The target is a bacterial protein of the VOC (vicinal oxygen chelate) family. Its binding site spans several strands, a short helix and nearby loops.

Target sequence: MGLMGVSQDRPEPDSLSGRISALSSVAIEIRNPDIARHFYTETLGMQLVSNGEGPHAPLLVQPCEGGPSLMLFRLLDASSELAAASASRLHWTGLSLTTDNVDAVYRRLQDRNVQVLQSPQTKPWGVRDCVFADPDGNVFNLVQSVPV

The starting design is a helical minibinder of 67 residues: SEAERAMKEETRRIAKRLRARDPRLADDFLARMEELERRAKEYGLSSGELMAMQRRAIRAAEDILSR

Structure prediction before any mutation:
Amino acid sequence: MGLMGVSQDRPEPDSLSGRISALSSVAIEIRNPDIARHFYTETLGMQLVSNGEGPHAPLLVQPCEGGPSLMLFRLLDASSELAAASASRLHWTGLSLTTDNVDAVYRRLQDRNVQVLQSPQTKPWGVRDCVFADPDGNVFNLVQSVPV
Amino acid sequence: SEAERAMKEETRRIAKRLRARDPRLADDFLARMEELERRAKEYGLSSGELMAMQRRAIRAAEDILSR
Repeated sequence: MGLMGVSQDRPEPDSLSGRISALSSVAIEIRNPDIARHFYTETLGMQLVSNGEGPHAPLLVQPCEGGPSLMLFRLLDASSELAAASASRLHWTGLSLTTDNVDAVYRRLQDRNVQVLQSPQTKPWGVRDCVFADPDGNVFNLVQSVPV
Repeated sequence: SEAERAMKEETRRIAKRLRARDPRLADDFLARMEELERRAKEYGLSSGELMAMQRRAIRAAEDILSR
């Protein structure tokens, strides 16, 4: 009977490169998982990575395979007044999403009555971008690189 | 951590201001902040993700206080 290999412990921590390798995820507060799932997958074209189980489990979507994820996290407000104030508030996520055709995405956003805060504009430093909000007021920058 | 202590202190200051307006608002705000911490642990949010959501809740409370 052949010998079974026995693995030694993994390398000690100081053999690790310490290199930062990725942006992993960003949490985005949403209110209705079905509405958010439709928006991020059907309207924005992102991939659903995980459709959380249960009323509070987050949904994970990502713009492309292997990229960073958006963790769509549902939070129940205890007060209708605080919930209404939160829902009516625009919240800049700090995120820029890359596209090869900002005008095509913009037309799709308009066709679906998405709130657009800035229509596509070309900047002198080589980008064409627009700014939009999801159904819960989360604000994104959508960016296309263009020749200067 | 220092960031966690600062957030708790800010939360207390906001809750005090809300309570002067309407005690139910303060209770709801504190419950929302506690729920955020509980869900962050349950679903593994990073400290930065939790803090971003807490700051959104604080801004909503500040909007109410400014009316």

All structures and binding outcomes here are computed predictions, not lab measurements. Each round mutates the parent sequence, the best binder so far, and is judged against it.

## Round 1

What happens when the binder's third helix takes Arg59 to Asp and Ala61 to Asp? The pair is predicted to be harmful. The original residues only graze target His91 and Leu82, respectively. The variant cannot be placed reliably on the target, leaving the cause unclear.

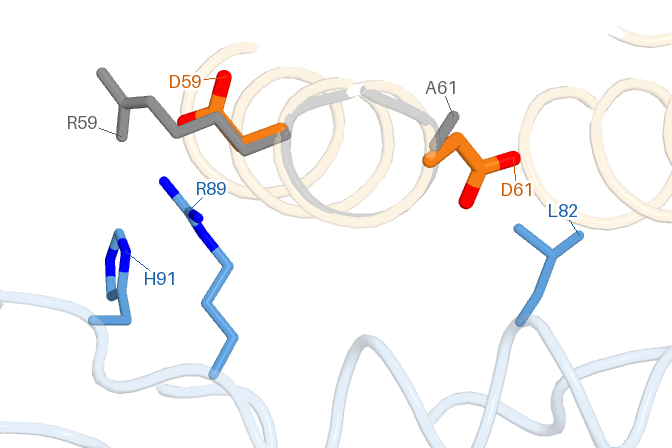
Arg59 to Asp and Ala61 to Asp, overlaid on the parent's pose near target Leu82, Arg89 and His91, with old side chains gray, new ones orange and target residues blue. These views use one predicted model apiece and draw its polar contacts as dashes; the discussion ignores those that don't recur across predictions.

## Round 2

What does Ala52 to Arg do in the same helix? It is predicted to be helpful and is kept. Alanine has no lasting contact, whereas arginine hydrogen-bonds to the backbone of target Ala27, as binder Glu49 now does too. Arginine's reach probably helps secure this strand.

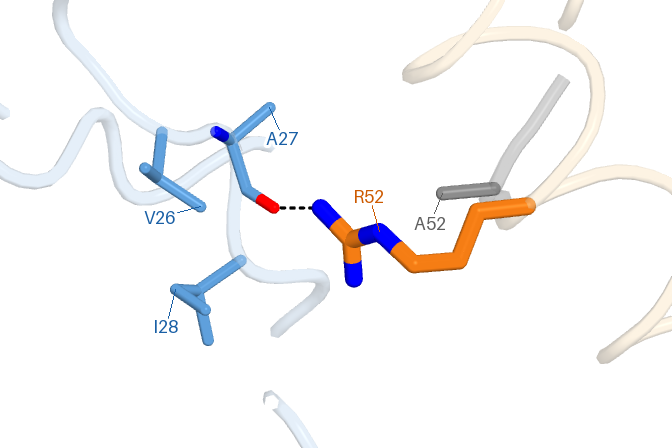
Ala52 to Arg beside target Val26, Ala27 and Ile28.

## Round 3

How do Arg39 to Ile, in the second helix, and Met53 to Phe, in the third, fare together? They are predicted to be helpful, and both carry forward. Ile39 gives up hydrogen bonds to the backbone of target His56 and Arg74, but still touches His56 and Phe73 and adds Leu75. Phe53 keeps methionine's contacts with target Ala27, Glu29 and Phe73, adding Ile28 and Leu75. Better nonpolar packing is a plausible reason, though neither mutation can be credited alone.

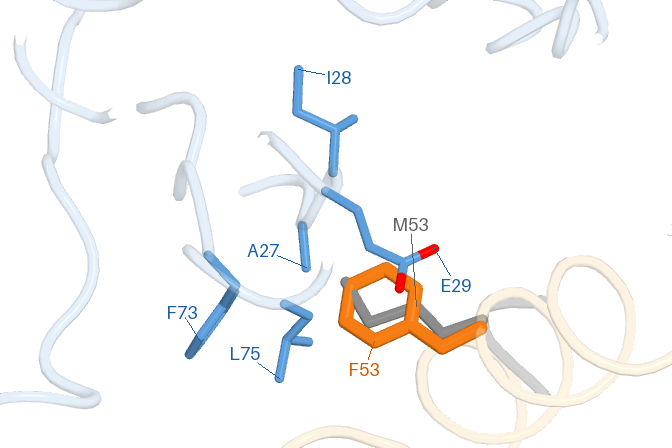
Met53 to Phe among target Ala27, Ile28, Glu29, Phe73 and Leu75.

## Round 4

What about Arg59 to Asp alone? The mutation is predicted to be harmful. It removes a positive charge close to target Arg89 while keeping that contact, which looks favorable. Elsewhere, binder Glu49 loses its hydrogen bond to target Ala27, but the contacts offer no clear explanation.

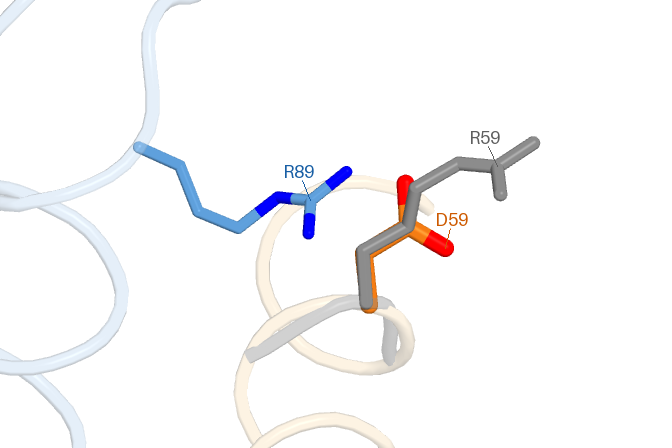
Arg59 to Asp beside target Arg89.

## Round 5

How does the second helix respond to Glu35 to Asn? This change is predicted to be helpful and joins the parent sequence. Glutamate merely rests against target Leu75, while asparagine hydrogen-bonds to its backbone and touches target His56. A neutral amide, able to donate a hydrogen bond, may suit this loop better than an acid.

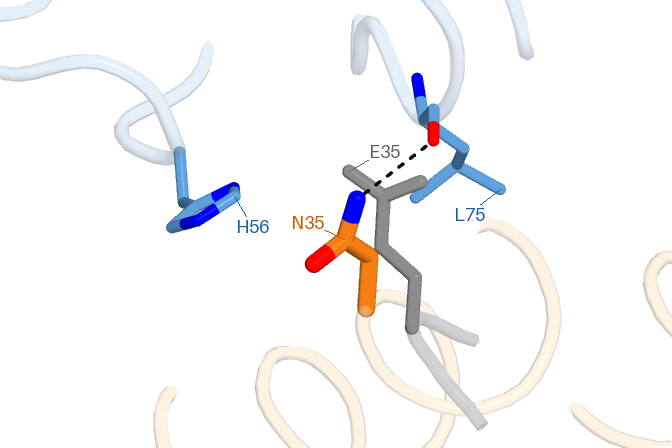
Glu35 to Asn near target His56 and Leu75.

## Round 6

What follows from Arg56 to Lys in the third helix? It is predicted to be very harmful. Arginine hydrogen-bonds to target His91 and the backbone of Glu29 and Asp136. Lysine touches His91 and forms a salt bridge with Glu29 instead, while binder Arg32 and Asn35 also lose hydrogen bonds. These combined losses may matter in this particular parent.

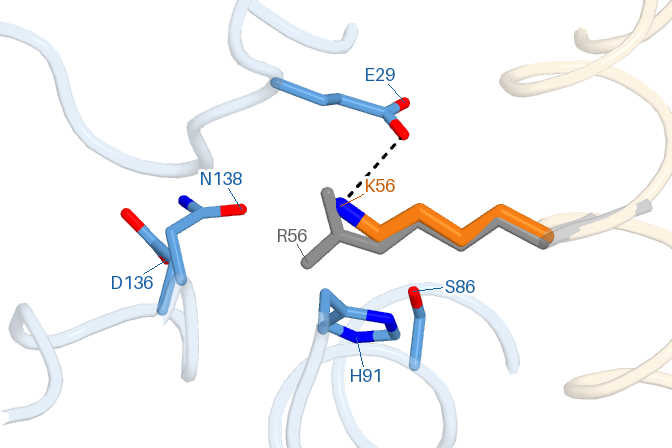
Arg56 to Lys amid target Glu29, Ser86, His91, Asp136 and Asn138.

## Round 7

How does Arg59 to Asp fare now that Asn35 is present? Here it is predicted to be harmless, with no real gain, and is not kept. The contact with target Arg89 disappears along with the like-charge pairing, so the two effects may cancel.

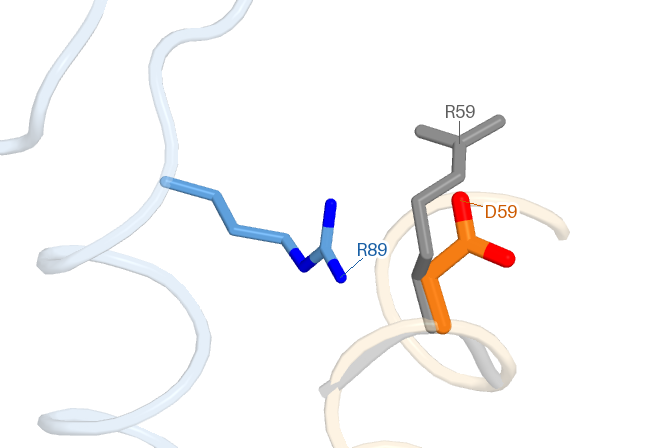
Arg59 to Asp with target Arg89.

## Round 8

What is the effect of Leu25 to Asn in the second helix? The swap is predicted to be harmful. Leucine lies against target Glu81, and asparagine hydrogen-bonds to it instead. Binder Asn35 and Ile39 meanwhile lose their links to target Leu75, suggesting that the new bond does not repay the lost packing.

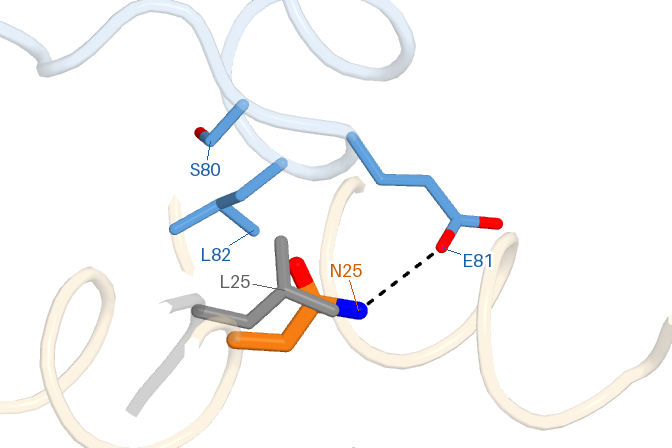
Leu25 to Asn near target Ser80, Glu81 and Leu82.

## Round 9

What comes of Phe53 to Trp? The larger ring is predicted to be harmful. It retains target Ala27 and Leu75 and gains Phe73, but loses Ile28 and Glu29. Binder Arg56 also loses hydrogen bonds to target Glu29 and His91, so tryptophan may be too bulky here.

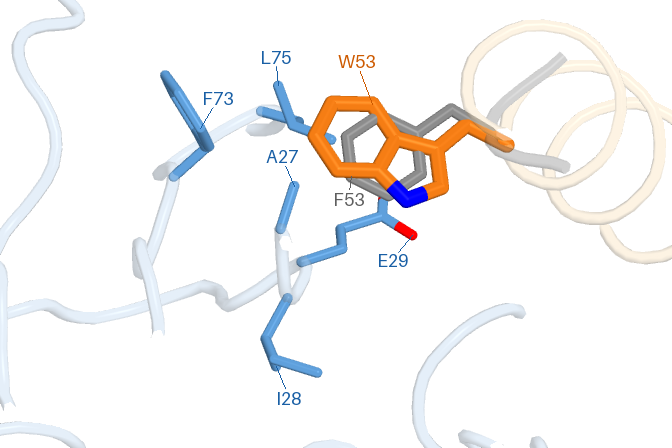
Phe53 to Trp among target Ala27, Ile28, Glu29, Phe73 and Leu75.

## Round 10

What does Leu36 to Ser do in the second helix? It is predicted to be helpful and enters the parent sequence. Leucine presses against target Leu75, which serine only brushes. However, binder Arg32 and Asn35 now pack against Leu75, and binder Phe29 regains target Leu82. The smaller side chain may let its neighbors settle closer.

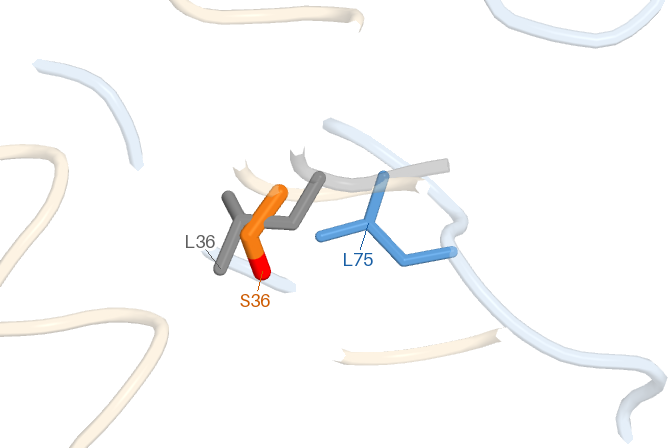
Leu36 to Ser beside target Leu75.

## Round 11

How does this parent take Arg56 to Lys with Arg59 to Asp? The combination is predicted to be harmful. Lys56 keeps the salt bridge to target Glu29 but loses hydrogen bonds to Ser86, His91, Asp136 and Asn138. Asp59 has only a faint contact with target Arg89. This round alone cannot separate their effects.

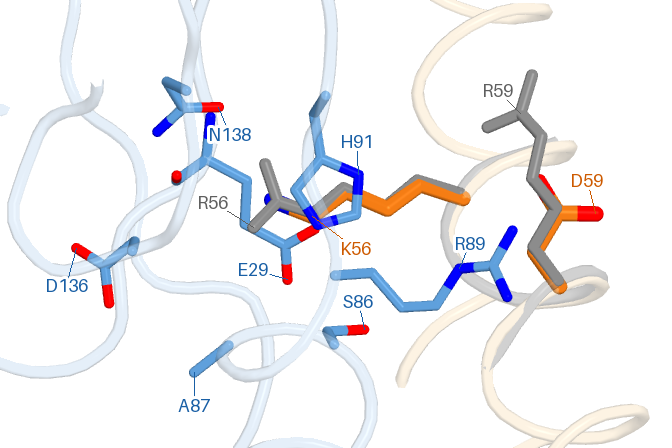
Arg56 to Lys and Arg59 to Asp near target Glu29, Ser86, Arg89, His91, Asp136 and Asn138.

## Round 12

What about Ile39 to Phe with Ile64 to Gln? Together they are predicted to be very harmful. Phe39 adds target His56 to its contacts with Phe73 and Leu75. Near the end of the third helix, Ile64 fits against target Glu81, Leu82 and Ala85, whereas glutamine only skims the last two. Binder Leu25 and Phe29 also lose that target helix. Weaker nonpolar packing there is a plausible cause, though neither mutation is tested alone.

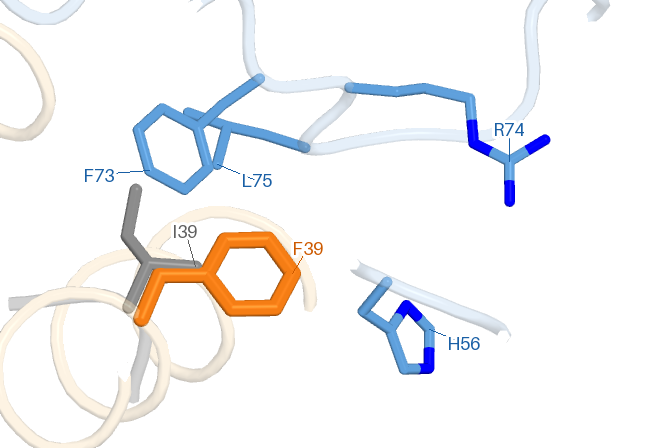
Ile39 to Phe near target His56, Phe73, Arg74 and Leu75.

## Round 13

What does Arg56 to Lys do alone, with Ser36 in place? This time it is predicted to be harmless, though no better, so arginine stays. Lysine again keeps the salt bridge to target Glu29 and loses the hydrogen bonds. Those bonds therefore seem dispensable in this parent, and the contacts do not settle why round 6 differs.

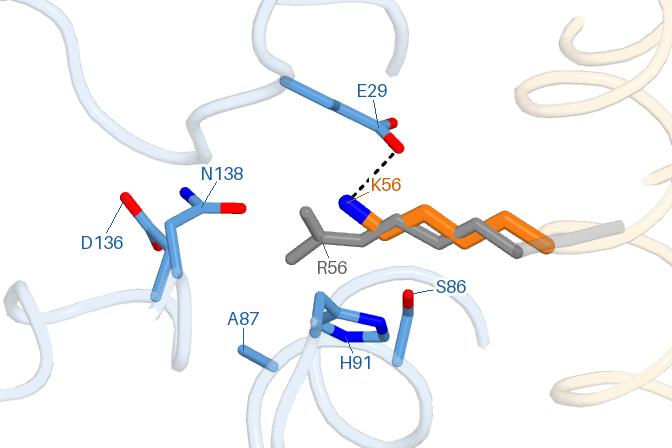
Arg56 to Lys amid target Glu29, Ser86, His91, Asp136 and Asn138.

## Round 14

And Arg59 to Asp alone in the same parent? It is predicted to be harmful, even though aspartate turns simple contact with target Arg89 into a salt bridge. Binder Asn35 loses its packing against target Leu75, but the cause remains uncertain. With round 13, this points to Asp59 as the likelier problem in round 11.

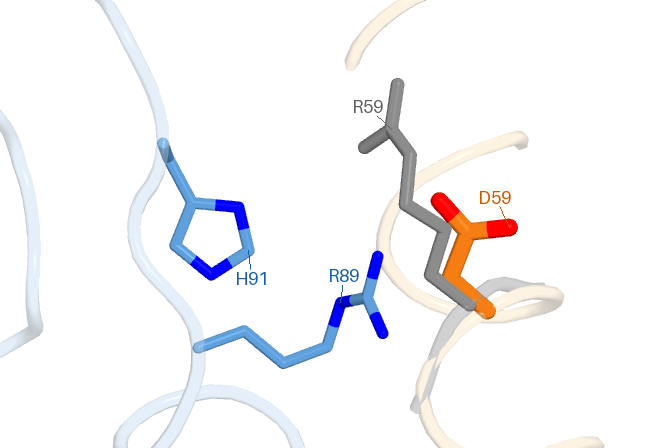
Arg59 to Asp near target Arg89 and His91.

## Round 15

What results from Phe29 to Val, in the second helix, with Asp63 to Tyr, in the third? The pair is predicted to be harmless but brings no gain and is dropped. Valine preserves the contact with target Leu82. Tyrosine lies against target Arg89, perhaps compensating for aspartate's lost salt bridge.

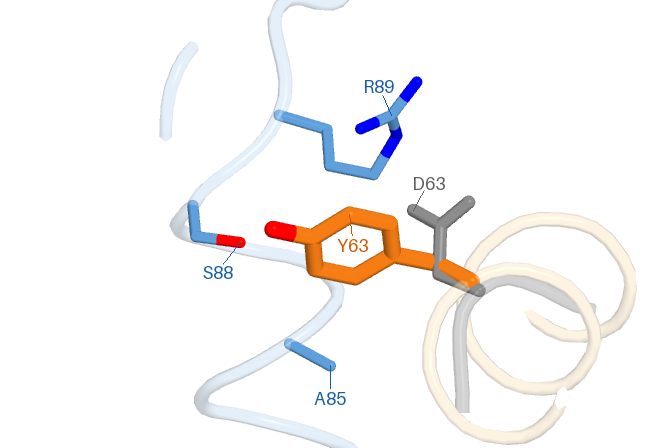
Asp63 to Tyr near target Ala85, Ser88 and Arg89.

## Round 16

How does Arg52 to Phe fare? It is predicted to be harmful. Phenylalanine only grazes target Trp92 and cannot replace arginine's hydrogen bond to the backbone of target Ala27. As with alanine, the missing bond probably matters.

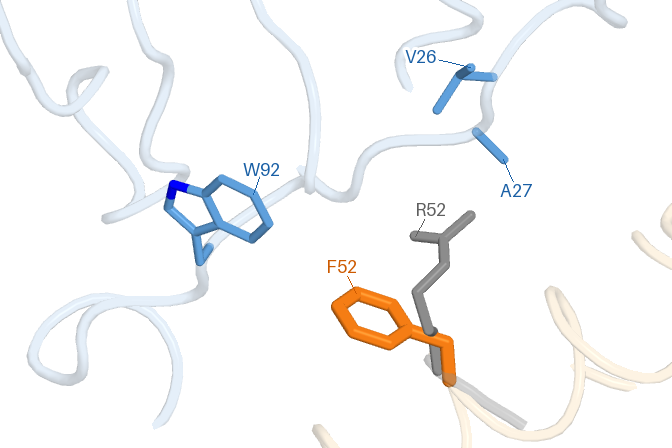
Arg52 to Phe near target Val26, Ala27 and Trp92.

## What the target wants

The best design comes from round 10 and is predicted to bind far better than the start. It carries Glu35 to Asn, Leu36 to Ser, Arg39 to Ile, Ala52 to Arg and Met53 to Phe.

Final sequence: SEAERAMKEETRRIAKRLRARDPRLADDFLARMENSERIAKEYGLSSGELMRFQRRAIRAAEDILSR

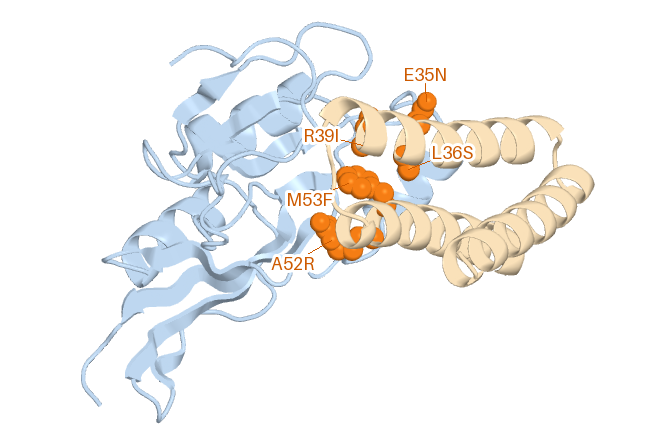
The final complex, with the target pale blue, the binder pale orange and side chains that differ from the start as orange spheres.

The predictions favor a nonpolar center, with binder Ile39 and Phe53 covering the target's Ala27, Ile28, Phe73 and Leu75, and a small residue at binder position 36. They also favor hydrogen-bond donors facing the target's backbone: binder Arg52 for Ala27 and binder Asn35 for Leu75. Binder Leu25 and Ile64 appear best left nonpolar against the target helix around Glu81 and Leu82. Arginine is the safer choice at binder position 56, facing target Glu29, since lysine is tolerated in only one of two parents.

The predictions argue against tryptophan at binder position 53, phenylalanine at 52 and asparagine at 25. Aspartate at 59 never helps, despite the apparently complementary charge of target Arg89.